# Reshaping a minibinder against a barstar domain protein

The target was a barstar (barnase inhibitor) domain-containing protein from Streptomycetaceae.

Target sequence: MPTENSSATAVRRMREYSDVYDVLEQIRLRPRMWLPGGSLKDLRSFLTGYGAALAVHSPDEPFAFWPQEDFTDWLHKHYGTTSSLDWAEEIERRTPAGSTPFDEFFRLLGVFKADPARLPTPDELRARRPDLPYMSGTFVTLFWHRELLDQATLRLEGHGFRVVRIAASGWTTAQDMHQGLAATLNFPSYYGRNLSALNDCLGDVALSGTYDDSPAGAGLVLSFTGYDRFAAACPEDAHSVLDIIAVLARRAAVGRRRFFALVQSDDPDIRFEPVGAMPVLWNGDEWLDSRRR

Starting 84-residue minibinder: KKTVKELLEEAKDLTEELLNNIDNYDEIIKKNLDKYADLFDSFQESFDEEYDPEDDDEETKSILSEFQSFISIVIPGVLAYKKQ

Predicted starting complex, target first:
Amino acid sequence: MPTENSSATAVRRMREYSDVYDVLEQIRLRPRMWLPGGSLKDLRSFLTGYGAALAVHSPDEPFAFWPQEDFTDWLHKHYGTTSSLDWAEEIERRTPAGSTPFDEFFRLLGVFKADPARLPTPDELRARRPDLPYMSGTFVTLFWHRELLDQATLRLEGHGFRVVRIAASGWTTAQDMHQGLAATLNFPSYYGRNLSALNDCLGDVALSGTYDDSPAGAGLVLSFTGYDRFAAACPEDAHSVLDIIAVLARRAAVGRRRFFALVQSDDPDIRFEPVGAMPVLWNGDEWLDSRRR
Amino acid sequence: KKTVKELLEEAKDLTEELLNNIDNYDEIIKKNLDKYADLFDSFQESFDEEYDPEDDDEETKSILSEFQSFISIVIPGVLAYKKQ
């Protein structure tokens, strides 16, 4: 007959957890076990990793932290500020002298969870977070209508994203692709023009920022037009480019960097084998075949 | 009953398996669900008995950091597969 400790503050087994809030309660009770330095930065790093794994395994599960950042947005409203700081930095700055940032986080988390207006309305979310539809799965989203791509990229630029526009319709060889990417992303002159070199140089762009020293802003978007022409001419290379992007975008997300690709095709029936081990999907306005006619 | 050090060595082996097979992350998590959960639960028990917060040396911090990195990415997978 197994008998467990029935105290409300008792240590719980992993199999008893239901969501991230059960995990957070265990961290609150025993911070030194879960967090190397016990700091809010350590907790933020934990939650970033958790969110990245959650996006793979349970992509529809609500998550209030990176990259959705519902808690950060709520906290800014709670403080009456328009700061660009995340919740960890904001709490560090505002913790009263009689408390710690760690304890203050859990106090505020309790207020957040109890607030019936803690989440934005759908209209507020659409206006504020044009990136969220593209920040999951493969991080590669198909567009057919150029007007829809233009609208998406203009919205992203208006929210501080750097959009790099890449015309792929003229790529009839893999070397055309390498030339086009290297020129557009300012790859170093020693760029070897092969897929291994592409992975390395694009990794620098995705994880560290662009080679031209421009600030990354809110994130980086690669916007391809006419990609179907390249895919028809070089099907294996066209798939490999998207696969490299998908893998690097997921790694960037673990580092709290927003990186994704919007891929326009004049072929309304284009399909790719999985990239980053997941299917490449059409954007929300064009997922039905009837919307691509 | 395993010591904290023994449990951390076992965790290191499981972490290496996961990282060496990251393209099959879902399959590795599914295969090892019970091992991960049991390892974590055992670590909690041994940590409570052996950990002294007054003796925070650099080796202990490093070992804990490695374990904490592993656990942060394992828990969401374990919960997803138990929910079905």

The binder's second helix lay against target Met14, Met33 and Trp34, with its aspartates pairing with nearby arginines. Its third helix stretched from the target's Pro36 loop across Tyr50 to His57.

All structures and changes in binding described here were computed rather than measured. Each design was built from the best so far, the incumbent. Swapped residues always belong to the binder, and their contact partners to the target.

## 1. D34M and I75T

Asp34 formed a salt bridge with target Arg15, while Ile75 lay against Met14, Tyr17, Trp34 and Tyr50. With D34M and I75T made, predicted binding was comparable, and the start remained the incumbent.

Met34 still reached Arg15, through packing and a backbone hydrogen bond, and Thr75 kept Met14 and Tyr50. Neither original side chain appeared essential.

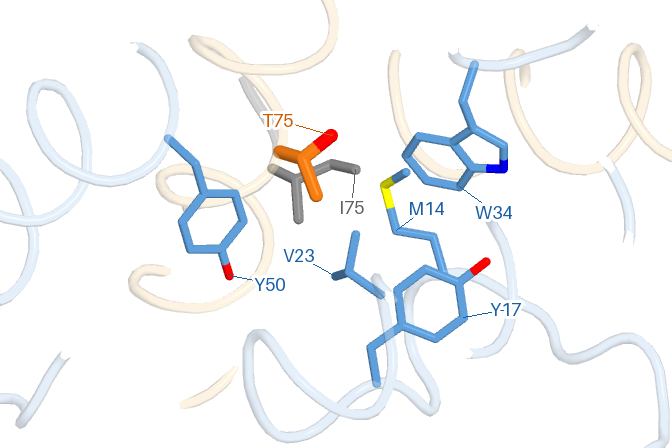
I75T near target Met14, Trp34 and Tyr50, with the old side chain gray, the new one orange and target residues blue. Here and below, any dashes link polar atoms that lie close in one sampled model; only those that persist from model to model count as bonds in the text.

## 2. A37M, Q44I and D56E

Ala37 touched target Met14 and Arg15, Gln44 hydrogen-bonded to Arg30 and the Arg12 backbone, and Asp56 had no lasting contact. In the A37M, Q44I and D56E variant, modelled binding was far weaker, so the incumbent stayed.

No reliable placement emerged to explain this. Isoleucine cannot make glutamine's side-chain hydrogen bonds, and methionine may have crowded the space alanine had occupied.

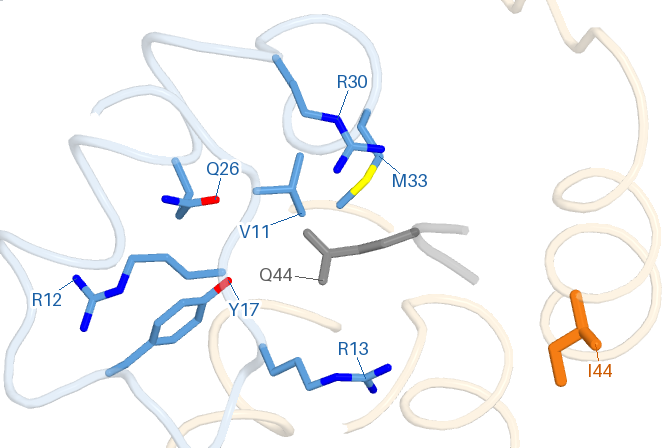
Q44I, laid onto the earlier pose, near target Arg12, Arg30 and Met33.

## 3. F43N and I71L

Phe43 rested on target Met33, and Ile71 on Trp34. What F43N and I71L produced was weaker predicted binding, and both were dropped.

Leu71 still met Trp34, but Asn43 lost Met33, making the missing hydrophobic cover the likelier cause.

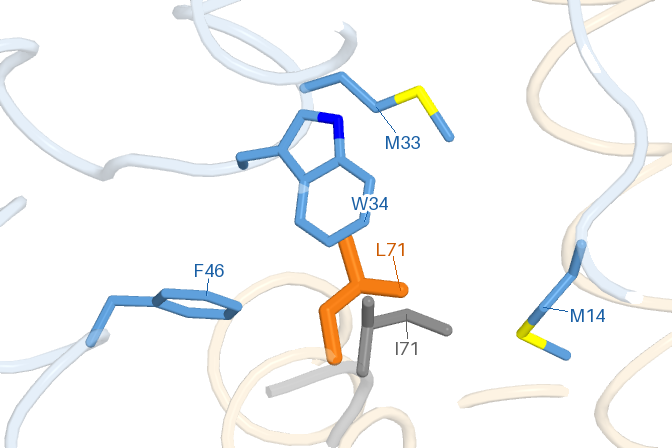
I71L near target Met33, Trp34 and Phe46.

## 4. Y36I, D41N and D48N

Tyr36 grazed target Met14, Asp41 paired with Arg13 and Arg15, and Asp48 with Arg30. Incorporating Y36I, D41N and D48N reduced predicted affinity, leaving the incumbent in place.

Ile36 made no lasting contact. Asn41 kept a hydrogen bond to the Met14 backbone, but both asparagines gave up salt bridges. Asparagine has roughly aspartate's shape without its charge, so lost electrostatic attraction probably contributed.

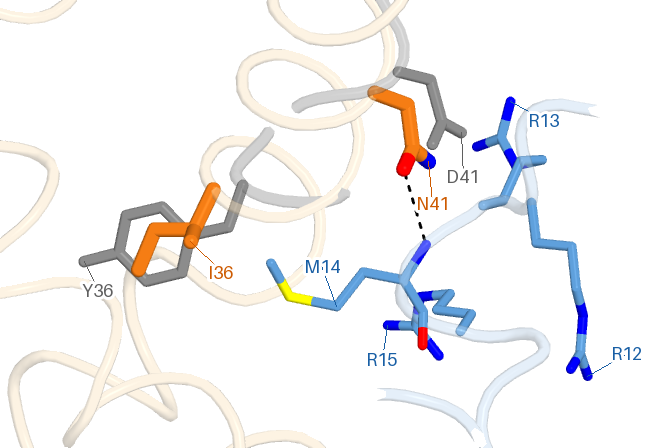
D41N and Y36I near target Arg13, Met14 and Arg15.

## 5. F47R, Y51N and K82H

Phe47 covered target Arg32 and Met33, Tyr51 leaned on Arg32, and Lys82 brushed Arg15. With F47R, Y51N and K82H made, expected binding was poorer, and none was kept.

His82 settled against Arg15, but Arg47 only skimmed Arg32 and Asn51 lost contact. Removing aromatic packing while adding positive charge beside an arginine plausibly hurt.

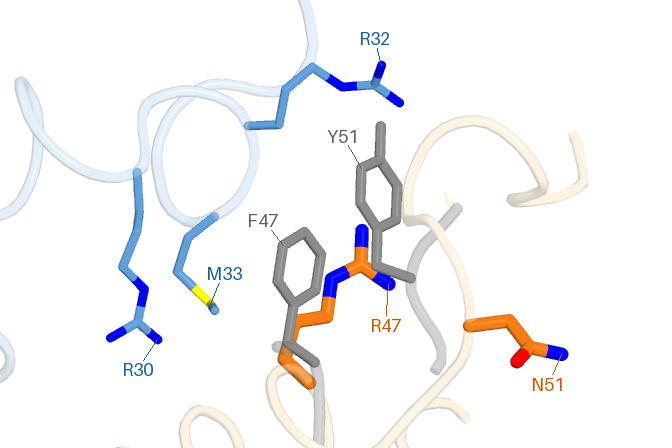
F47R and Y51N near target Arg30, Arg32 and Met33.

## 6. Q68H and Q84K

Gln68 hydrogen-bonded to the backbone of target Arg32 and Met33, while Gln84 had no regular partner. In the Q68H and Q84K variant, predicted binding was stronger, making it the incumbent.

His68 preserved those bonds and lay against Leu35 and Pro36. The binder shifted, bringing its Asp26 to target Arg250 and its Leu79 to target Met14 and Val23. This reseating may explain the gain, though neither swap was tested alone.

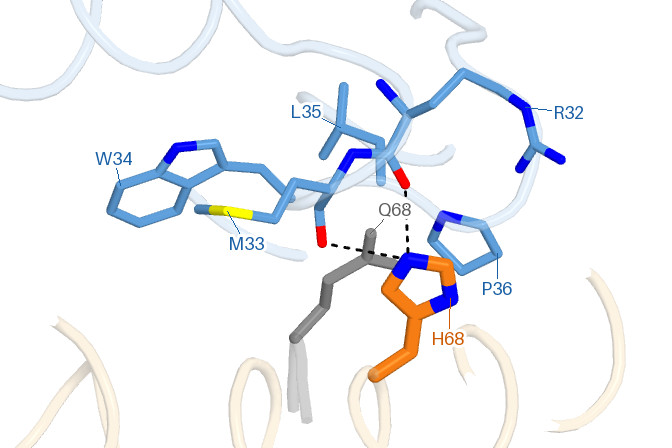
Q68H beside target Arg32 through Pro36.

## 7. L79M and A80D

Leu79 nestled among target Met14, Tyr17, Val23, Phe46 and Tyr50, and Ala80 against Ala53, Leu54 and His57. L79M and A80D produced far weaker modelled binding and were discarded.

Met79 lost Met14 and Phe46. Asp80 lost Ala53 and Leu54 and sat near Glu61, so charge repulsion probably compounded the disrupted packing.

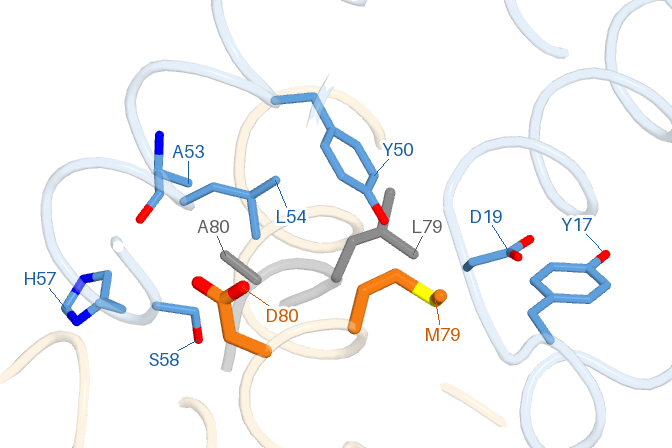
L79M and A80D near target Tyr17, Tyr50, Leu54 and His57.

## 8. Y51Q and H68Y

Tyr51 touched target Arg32, and His68 held the backbone of Arg32 and Met33. Incorporating Y51Q and H68Y sharply reduced predicted affinity, so the incumbent stood.

The binder sat differently, with Gln51 disengaged and Tyr68 merely brushing Pro36. Tyrosine may have been too large to make the backbone bonds that glutamine and histidine had both managed.

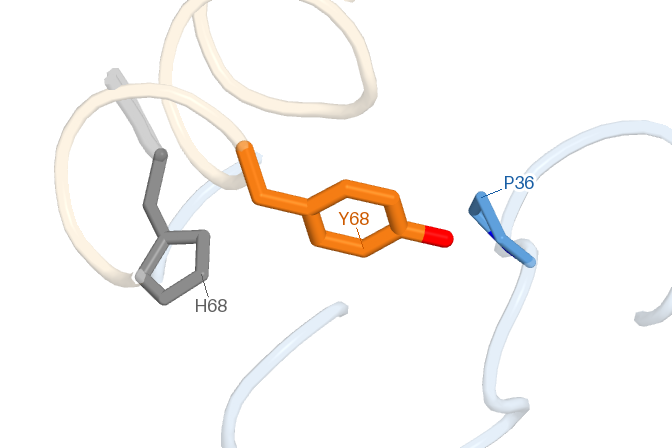
H68Y near target Pro36, with the old binder laid onto the new pose.

## 9. I75L and A80S

Ile75 now contacted target Met14, while Ala80 faced Ala53, Leu54 and His57. With I75L and A80S made, computed binding was comparable, and neither was adopted.

Leu75 added Trp34 and Ser80 hydrogen-bonded to His57, but binder His68 lost its bonds to the target backbone, perhaps cancelling those gains. Position 80 apparently tolerated a small, neutral polar group.

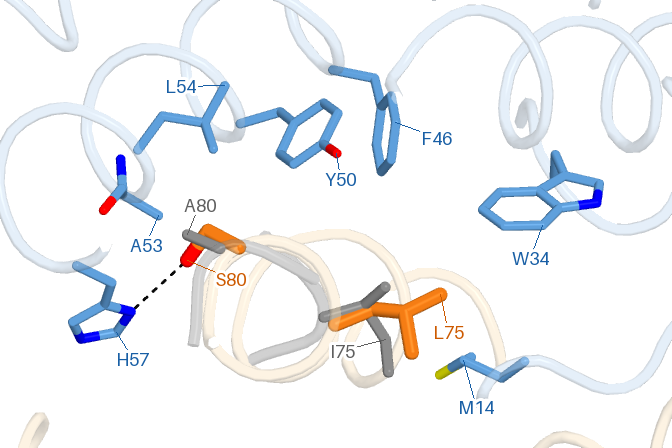
A80S and I75L near target Met14, Trp34, Ala53 and His57.

## 10. P76L and G77D

Pro76 touched target Gly49, and Gly77 scarcely reached Ala53. In the P76L and G77D variant, modelled binding was stronger, and it became the incumbent.

Leu76 spread across Phe46, Gly49 and Tyr50, while Asp77 gained a hydrogen bond to His57 and a salt bridge to Arg250. Either could have helped. Replacing proline and glycine, both poor helix formers, may also have steadied the third helix.

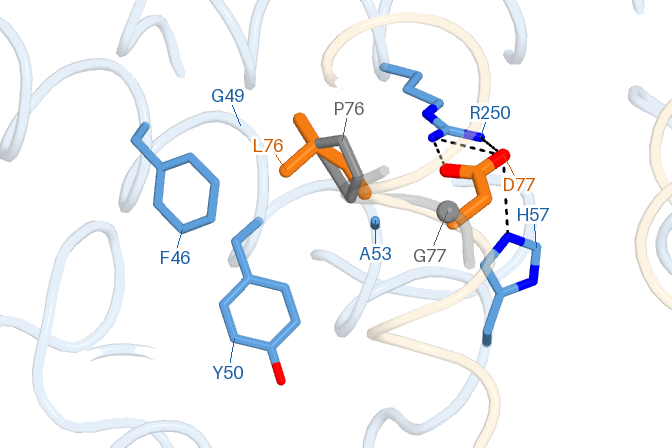
P76L and G77D near target Phe46, Tyr50, His57 and Arg250.

## 11. I22P, D26I and K82M

Ile22 lacked a regular partner, Asp26 touched target Ala277, and Lys82 paired with Glu61. What I22P, D26I and K82M produced was tighter predicted binding, and all were carried forward.

Pro22 only grazed Ala277, but Ile26 fitted against His57, Ala277 and Met278, and Met82 turned to Met14. The added hydrophobic packing seemingly outweighed the lost salt bridge, although each swap's share was unresolved.

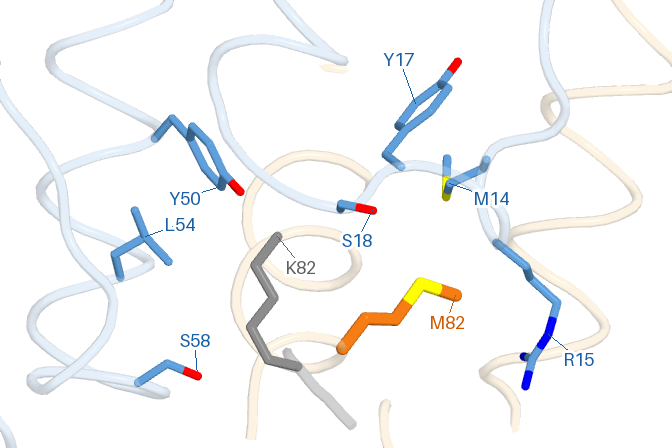
K82M near target Met14, Tyr17 and Ser58.

## 12. A37G, F47L and K83R

Ala37 touched target Met14 and Arg15, Phe47 covered Met33, and Lys83 bonded to the Ser18 backbone while lying along Leu54 and Glu61. Incorporating A37G, F47L and K83R left predicted affinity about the same, and the incumbent remained.

Gly37 lost most of its contact, Leu47 kept Met33, and Arg83 added a bond to the Tyr17 backbone. Gains and losses may have balanced, and position 47 seemed not to need a ring.

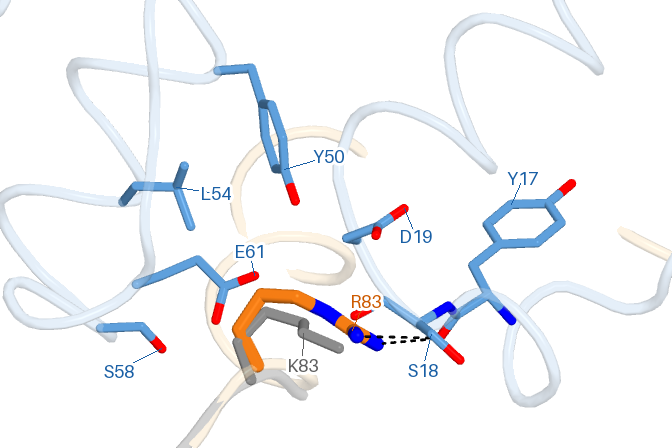
K83R near target Tyr17, Ser18, Leu54 and Glu61.

## 13. I26V and F40I

Ile26 lay against target His57, Ala277 and Met278, and Phe40 spanned Met14 and Trp34. In the I26V and F40I variant, computed binding was far weaker, so neither swap survived.

Val26 lost its contacts, as did neighbouring binder Tyr25, and Ile40 reached only Met14. Both swaps preserved hydrophobicity, suggesting that size and reach mattered at one or both sites.

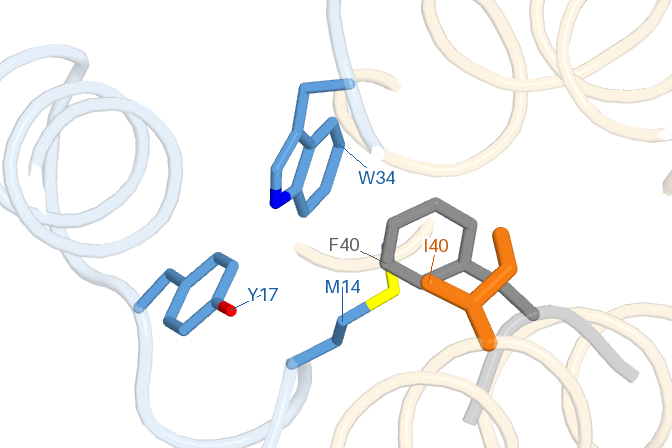
F40I near target Met14, Tyr17 and Trp34.

## 14. D41W and D77E

Asp41 engaged target Arg13 and the Met14 backbone, while Asp77 held His57 and Arg250. With D41W and D77E made, expected binding was comparable, and the incumbent stayed.

Glu77 kept the hydrogen bond and salt bridge. Trp41 lay across Val11, Arg12 and Arg13, perhaps compensating for the lost charge as the smaller asparagine could not.

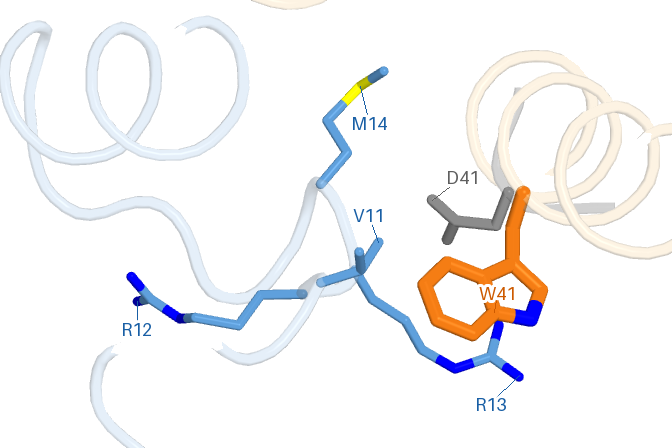
D41W beside target Val11 through Met14.

## 15. I26E, Q44I and K83S

Ile26 contacted target His57, Ala277 and Met278, Gln44 engaged Arg30 and Met33, and Lys83 reached Ser18, Leu54 and Glu61. I26E, Q44I and K83S produced weaker predicted binding and were set aside.

Glu26 retained only Met278, Ile44 touched only Val11, and Ser83 only Glu61. Any of these losses could have mattered, though both designs containing Q44I fared worse.

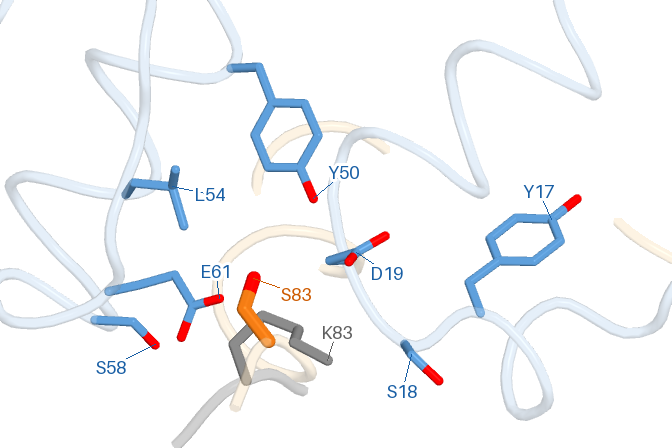
K83S near target Ser18, Leu54 and Glu61.

## The final design and what the target wanted

Design 11 was the overall best, with far stronger predicted binding than the start. It carried I22P, D26I, Q68H, P76L, G77D, K82M and Q84K.

Final sequence: KKTVKELLEEAKDLTEELLNNPDNYIEIIKKNLDKYADLFDSFQESFDEEYDPEDDDEETKSILSEFHSFISIVILDVLAYMKK

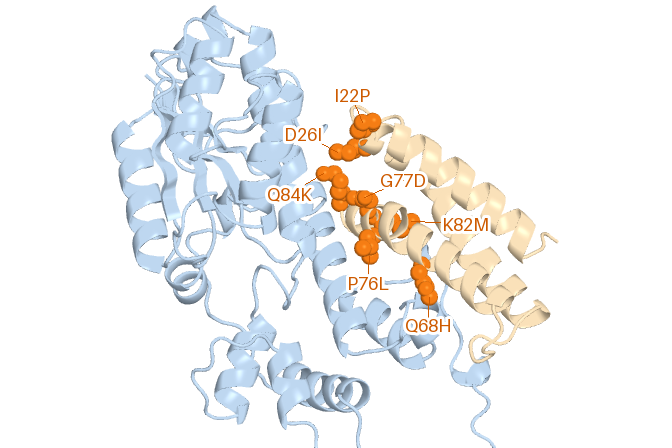
The final complex, with the target pale blue, the binder pale orange and changed side chains as orange spheres.

The predictions favored broad hydrophobic coverage. Binder Phe40 spanned target Met14 and Trp34, Phe43 and a nonpolar residue at 47 covered target Met33, and Ile26 reached the target's Ala277 patch. On the third helix, Leu76, Leu79 and Met82 together covered target Phe46, Tyr50 and Met14.

Around this core, they favored hydrogen bonding from binder Gln44 and His68, a long basic side chain at 83, and acids at 48 and 77 facing target Arg30 and Arg250. Binder positions 34 and 75 appeared more forgiving.

Because swaps came in groups, the cautions remained inferences. The predictions disfavored smaller side chains at 26 and 40, polar replacements at 43, 47 and 51, isoleucine at 44, tyrosine at 68, and an acid at 80, where a small neutral residue better suited the surface near target Glu61.